# Shaping a minibinder for a pyridoxamine 5'-phosphate oxidase domain

The target is a pyridoxamine 5'-phosphate oxidase N-terminal domain-containing protein from Candidatus Schekmanbacteria. Its binding site spans strands, loops and helices, mixing hydrophobic and charged residues.

Target sequence: MAKISAPKVTGGLKKAMEASGVRLKENLTSEKVEQAIIEYLDENNVLHLATVSKDSEPRATPIEYRNKGLTIYLFSEGGIKIINIKNNPKVSVSIASPYNRHKDYFGSRGLQIWGKAHVYTKKENPDVFRECLSVMQINENMLPSDFLFKVIKIEPDRGKYMDARKGFWSVTWVK

The binder has 69 residues and meets this site with its N-terminal loop and two helices.

Starting sequence: NDDNDWITDFAFLAIIRYYDKVKKDYPGVKLKVTASSLFKEFKKALAEGVKNPLAYVFKILKDDAERNM

The two are predicted to dock like this:
Amino acid sequence: MAKISAPKVTGGLKKAMEASGVRLKENLTSEKVEQAIIEYLDENNVLHLATVSKDSEPRATPIEYRNKGLTIYLFSEGGIKIINIKNNPKVSVSIASPYNRHKDYFGSRGLQIWGKAHVYTKKENPDVFRECLSVMQINENMLPSDFLFKVIKIEPDRGKYMDARKGFWSVTWVK
Amino acid sequence: NDDNDWITDFAFLAIIRYYDKVKKDYPGVKLKVTASSLFKEFKKALAEGVKNPLAYVFKILKDDAERNM
């Protein structure tokens, strides 16, 4: 069962939240937090993938995704992010939503996920490859046969979720 | 390696989706271009510095469908 924690909100921040109508959820459970994260993932379709080269060069890559629960699926023809993942499977993901900061100081929403990425191909891992195509709604018959496509499956280890208007403030989820 | 990998991944998905849309919009038309050839044309156009490689490739496909209507 995942471990959930969130900081206590006191003092001026608590007063500002109350004045803005923000009511943080009490008694956070792993199920409630996981469902909120899944709902946020379902609302988005692009994430920013952080990978690192063997020389410690960071790479932030915008990429379309789909999720199945907390598991994240990416589809790629290749590139530096694939090389980085094969050298170091530790990745992180960020998603954030625009908000009207002039009208709502607490309107920001965002998610960070740390996890491990695995690269699969049709030849080496046909079941995982087909699963990814299904999750991403890609028709396998449309794929050119002369390219080596990859699926990237990200298994989350921990995350941080922010959506104050839904009652989540700096919530930590650890698998 | 190629710093355009993120552009290529978005473009590939767009090409697949547009190819499927054109097949639906022009039912029964026998397309001469393939998804493979369009993706190859996209990568070539990107490397050659074409201003809008995706729009270029979309026009190739739409023109093919209209010529064979």

None of these binders was made or tested, so structures and outcomes alike are computed. Each trial mutates the incumbent, the best design so far, and carries forward only if it replaces that incumbent.

## Helix 2 and the N-terminal end

Q: What does Lys40Thr do to binding?

A: Predicted binding is unaltered. In helix 2, Lys40 forms a salt bridge with target Asp146 and rests against target Phe147. The shorter threonine only grazes that ring, so the bridge appears dispensable.

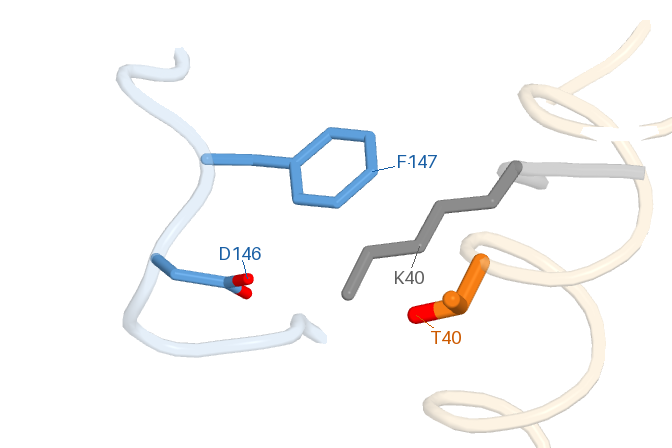
Lys40Thr beside target Asp146 and Phe147, with the old side chain gray, the new one orange and target residues blue. Dashes in these pictures mark polar contacts in a single prediction; the text goes by what most predictions agree on, which may be fewer bonds.

Q: How does Asn1Tyr affect recognition of the target?

A: Modelled recognition looks essentially the same. At the binder's tip, neither side chain makes lasting contact with the target.

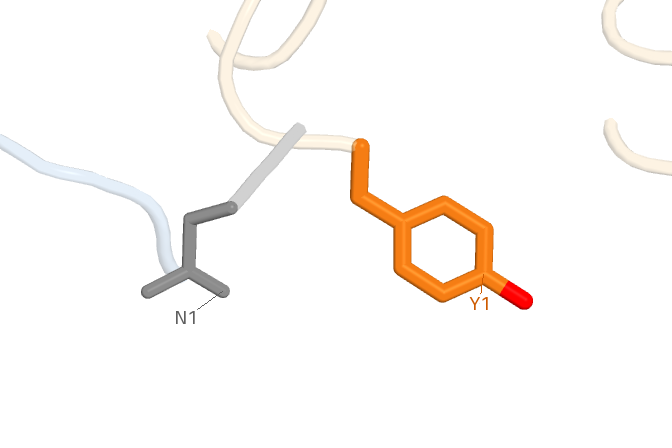
Asn1Tyr, with the old binder overlaid on the new pose and no target residue near enough to draw.

Q: Do Asp5Ser and Asp20Glu together gain or lose affinity?

A: They gain predicted affinity, and both helix 1 mutations join the incumbent. Asp5 pairs with target Arg59 and Lys81 and contacts target Gly79 and Ile80. Serine instead hydrogen-bonds to target Lys81 and the Gly78 backbone, while binder Asp3 takes over the backbone bond to target Ile80. The longer Glu20 settles against target Met142, which aspartate only brushes. This trial alone cannot divide the credit.

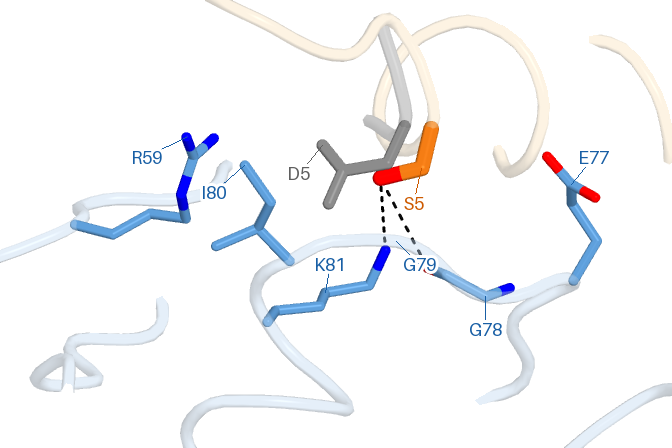
Asp5Ser among target Arg59, Gly78, Gly79, Ile80 and Lys81.

Q: On a budget for improvements only, does Phe39Met qualify?

A: It qualifies: computed binding goes up, and Met39 is kept. From helix 2, phenylalanine leans on target Phe147, whereas methionine reaches target Leu143 and Pro144. A flexible hydrophobic chain may fit this loop better than a rigid ring.

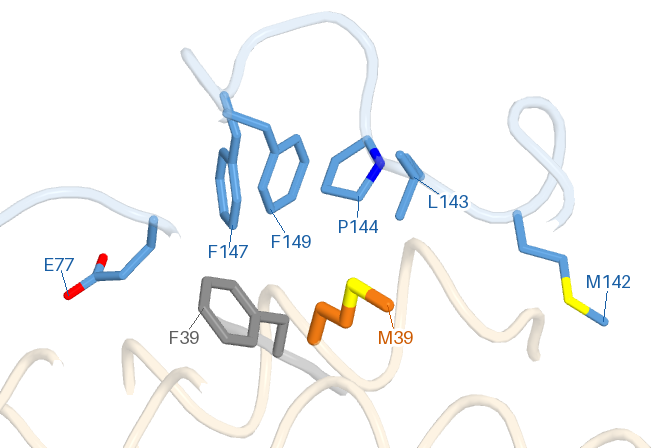
Phe39Met near target Leu143, Pro144 and Phe147.

## Polar contacts along the helices

Q: Would I regret ordering Arg17Glu with Ser36Gly?

A: Not really; predicted binding is unchanged. In helix 1, Glu17 gives up arginine's salt bridge to target Glu64. In helix 2, Gly36 loses a backbone hydrogen bond to target Met142 and most contact with target Pro144. Gains elsewhere, including a hydrogen bond from binder Glu20 to target Asn139, may compensate.

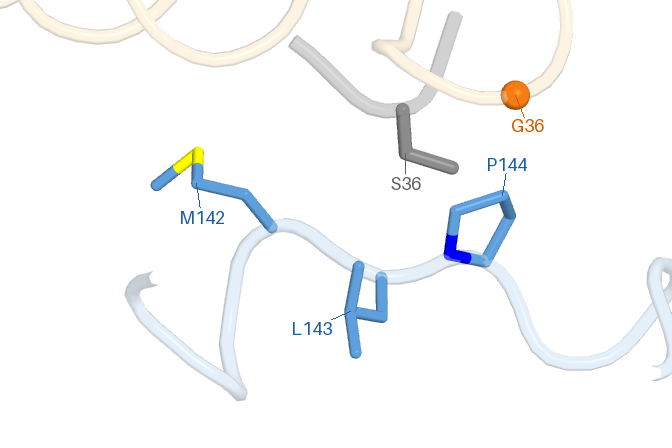
Ser36Gly beside target Met142, Leu143 and Pro144.

Q: What is the binding consequence of Ser5Asp?

A: Modelled binding is reduced, so serine stays. Aspartate recovers its salt bridges to target Arg59 and Lys81, but binder Asp3 loses its hold on target Arg59 and Ile80. The two carboxylates plausibly compete for one spot. This reversal shows that Ser5 contributes in its own right.

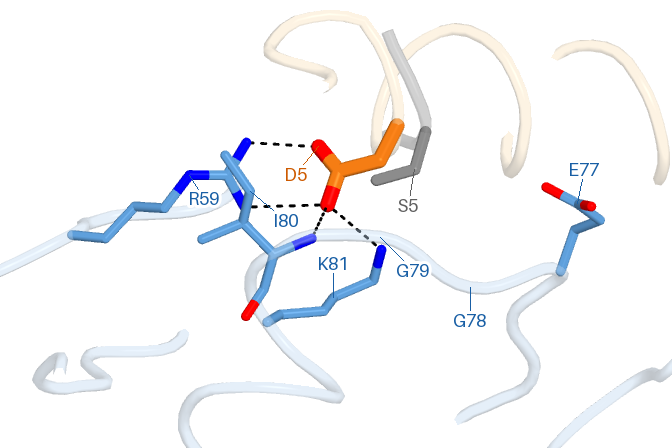
Ser5Asp among target Arg59, Gly78, Gly79, Ile80 and Lys81.

## The hydrophobic face

Q: How do Phe12Leu and Ser36Lys change recognition?

A: Predicted recognition suffers. Phe12, in helix 1, lies against target Glu77, Phe147 and Phe149, and leucine loses both aromatic partners. Lys36 stretches along target Met142, Leu143 and Pro144 without serine's backbone hydrogen bond. Either mutation could be responsible.

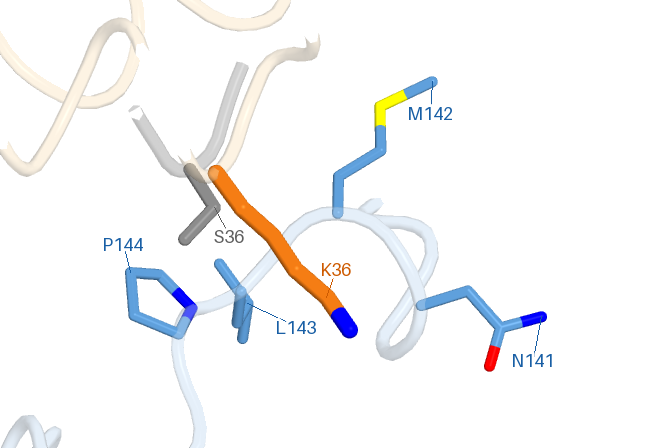
Ser36Lys alongside target Asn141, Met142, Leu143 and Pro144.

Q: Does affinity rise or fall with Thr8Ile and Leu13Gln?

A: Computed affinity falls. Both sit in helix 1, where position 8 touches target Glu77 either way. Gln13 keeps leucine's contact with target Glu64 but loses target Ile138. A polar amide probably suits that hydrophobic neighbour poorly, though the mutations are not tested separately.

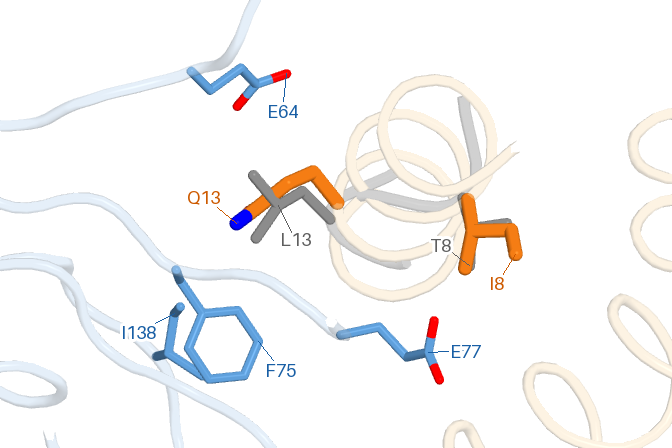
Leu13Gln and Thr8Ile with target Glu64, Phe75, Glu77 and Ile138.

Q: If I pay only for better binding, does Ala35Leu make the cut?

A: It does: predicted binding rises, and Leu35 enters the incumbent. In helix 2, alanine touches only target Met142, while leucine also covers target Pro144. Binder Leu13 and Ile16 now meet target Phe75, and binder Ser36 trades its backbone bond to target Met142 for a hydrogen bond to target Asp146. Fuller hydrophobic packing likely outweighs the contacts lost.

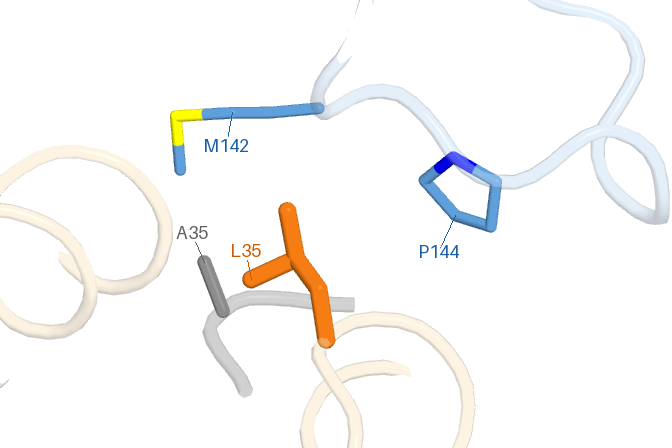
Ala35Leu against target Met142 and Pro144.

## Helix 1 and its leading loop

Q: Is Arg17Glu alone an order I'd regret?

A: Not really; expected binding is unchanged. The salt bridge to target Glu64 again disappears, and glutamate finds no stable partner. That bridge seems to add little.

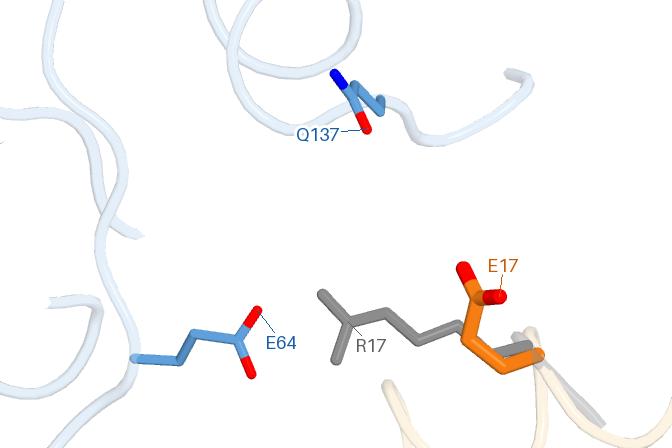
Arg17Glu with target Glu64 and Gln137.

Q: What happens to binding with Asp3Glu and Phe10Met?

A: Predicted binding is greatly reduced. Phe10, in helix 1, covers target strand residues Val46, Pro62, Ile63 and Glu64, a surface methionine hardly reaches. In the loop, Glu3 loses aspartate's contacts with target Arg59 and Ile80, and binder Ser5 releases target Lys81. Losing the broad ring may be costly, but its share is not isolated.

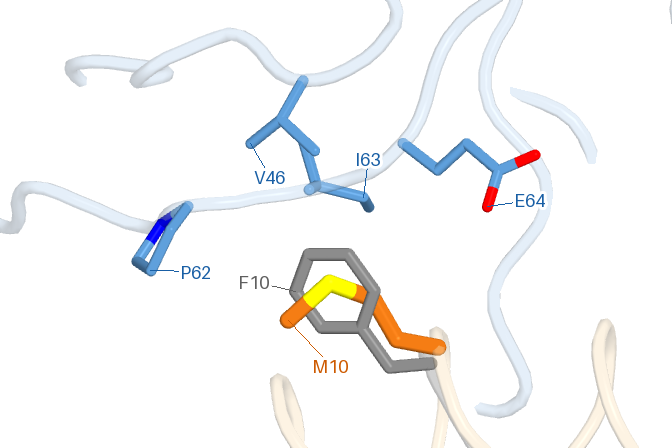
Phe10Met over target Val46, Pro62, Ile63 and Glu64.

Q: What does Asp3Trp mean for recognition?

A: Modelled recognition suffers. Tryptophan replaces neither the salt bridge to target Arg59 nor the backbone bond to target Ile80, and binder Ser5 again loses target Lys81. A bulky ring may be a poor fit for this polar corner.

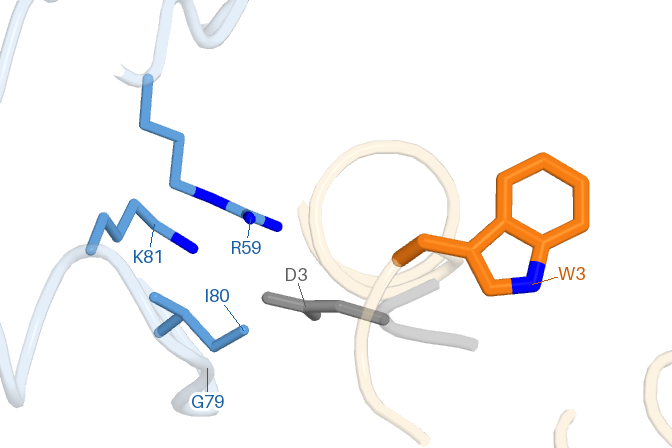
Asp3Trp near target Arg59, Gly79, Ile80 and Lys81.

## Around target Met142 and Pro144

Q: Does Glu20Ser gain or lose affinity against the incumbent?

A: Neither; predicted affinity is conserved. Serine only skims target Met142, where glutamate rests against it. This suggests that Ser5 supplies most of the earlier paired gain.

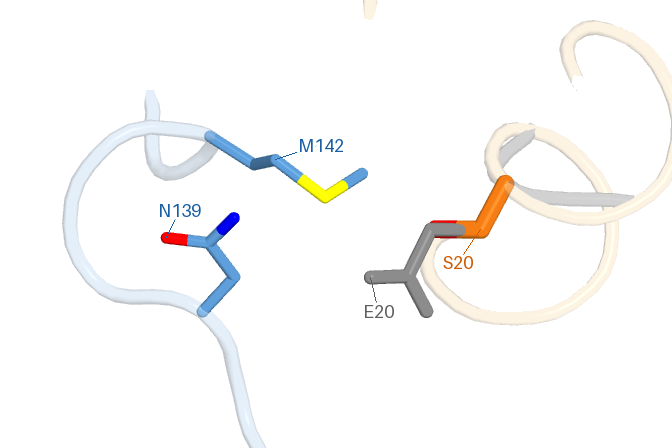
Glu20Ser beside target Asn139 and Met142.

Q: Does Ser36Met earn a place in an improvements-only budget?

A: It doesn't; computed binding goes down. Methionine still touches target Pro144 but loses the hydrogen bond to target Asp146. Since glycine appears in a neutral pair and lysine in a losing one, small size may matter more than that bond.

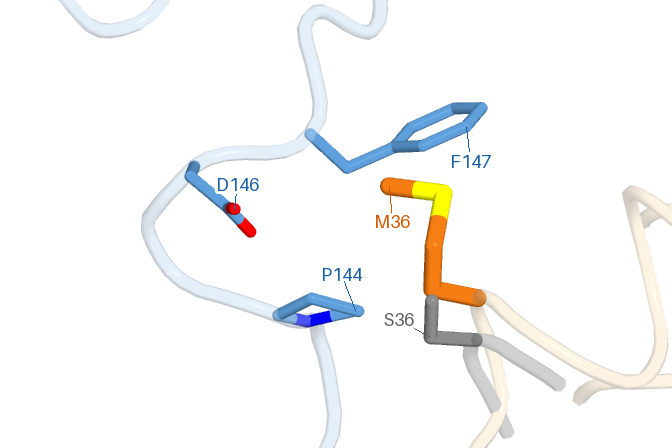
Ser36Met with target Pro144, Asp146 and Phe147.

Q: Would I be sorry to order Asp3Ser with Leu35Met?

A: Not really; predicted binding is flat. Met35 covers target Met142 and Pro144 as leucine does. Ser3 sheds the contacts with target Arg59 and Ile80, just as tryptophan does, so those losses do not explain the differing outcomes. Perhaps a small residue is easier to accommodate, or Met35 compensates.

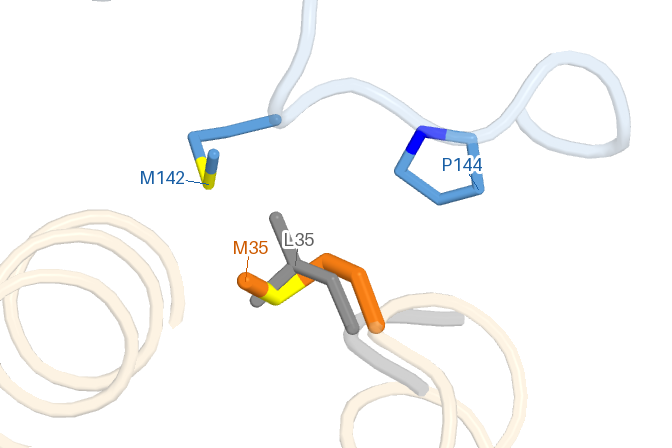
Leu35Met against target Met142 and Pro144.

## The whole interface

The best design carries Asp5Ser, Asp20Glu, Ala35Leu and Phe39Met. It is predicted to bind far better than the starting design, with a confidently modelled interface.

Final sequence: NDDNSWITDFAFLAIIRYYEKVKKDYPGVKLKVTLSSLMKEFKKALAEGVKNPLAYVFKILKDDAERNM

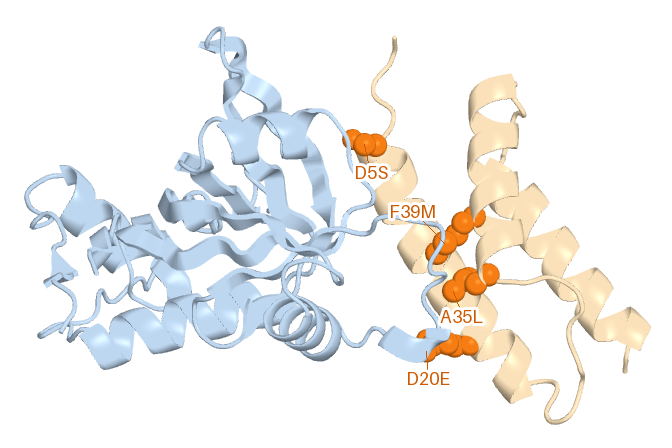
The final complex, with the target pale blue, the binder pale orange and the mutated side chains as orange spheres.

The predictions favor hydrophobic side chains around target Met142 and Pro144: leucine at binder position 35 and methionine at 39, with a small residue at 36. Near target Arg59 and Lys81, they favor Asp3 accompanied by a neutral Ser5. Paired mutations suggest keeping binder Phe10 on the target's strands, Phe12 against its aromatic rings and Leu13 beside its Ile138.

Binder positions 1, 17, 20 and 40 tolerate the substitutions tried. The changes to avoid are a second carboxylate at 5, bulk at 3 or 36, and probably any loss of helix 1's phenylalanine rings.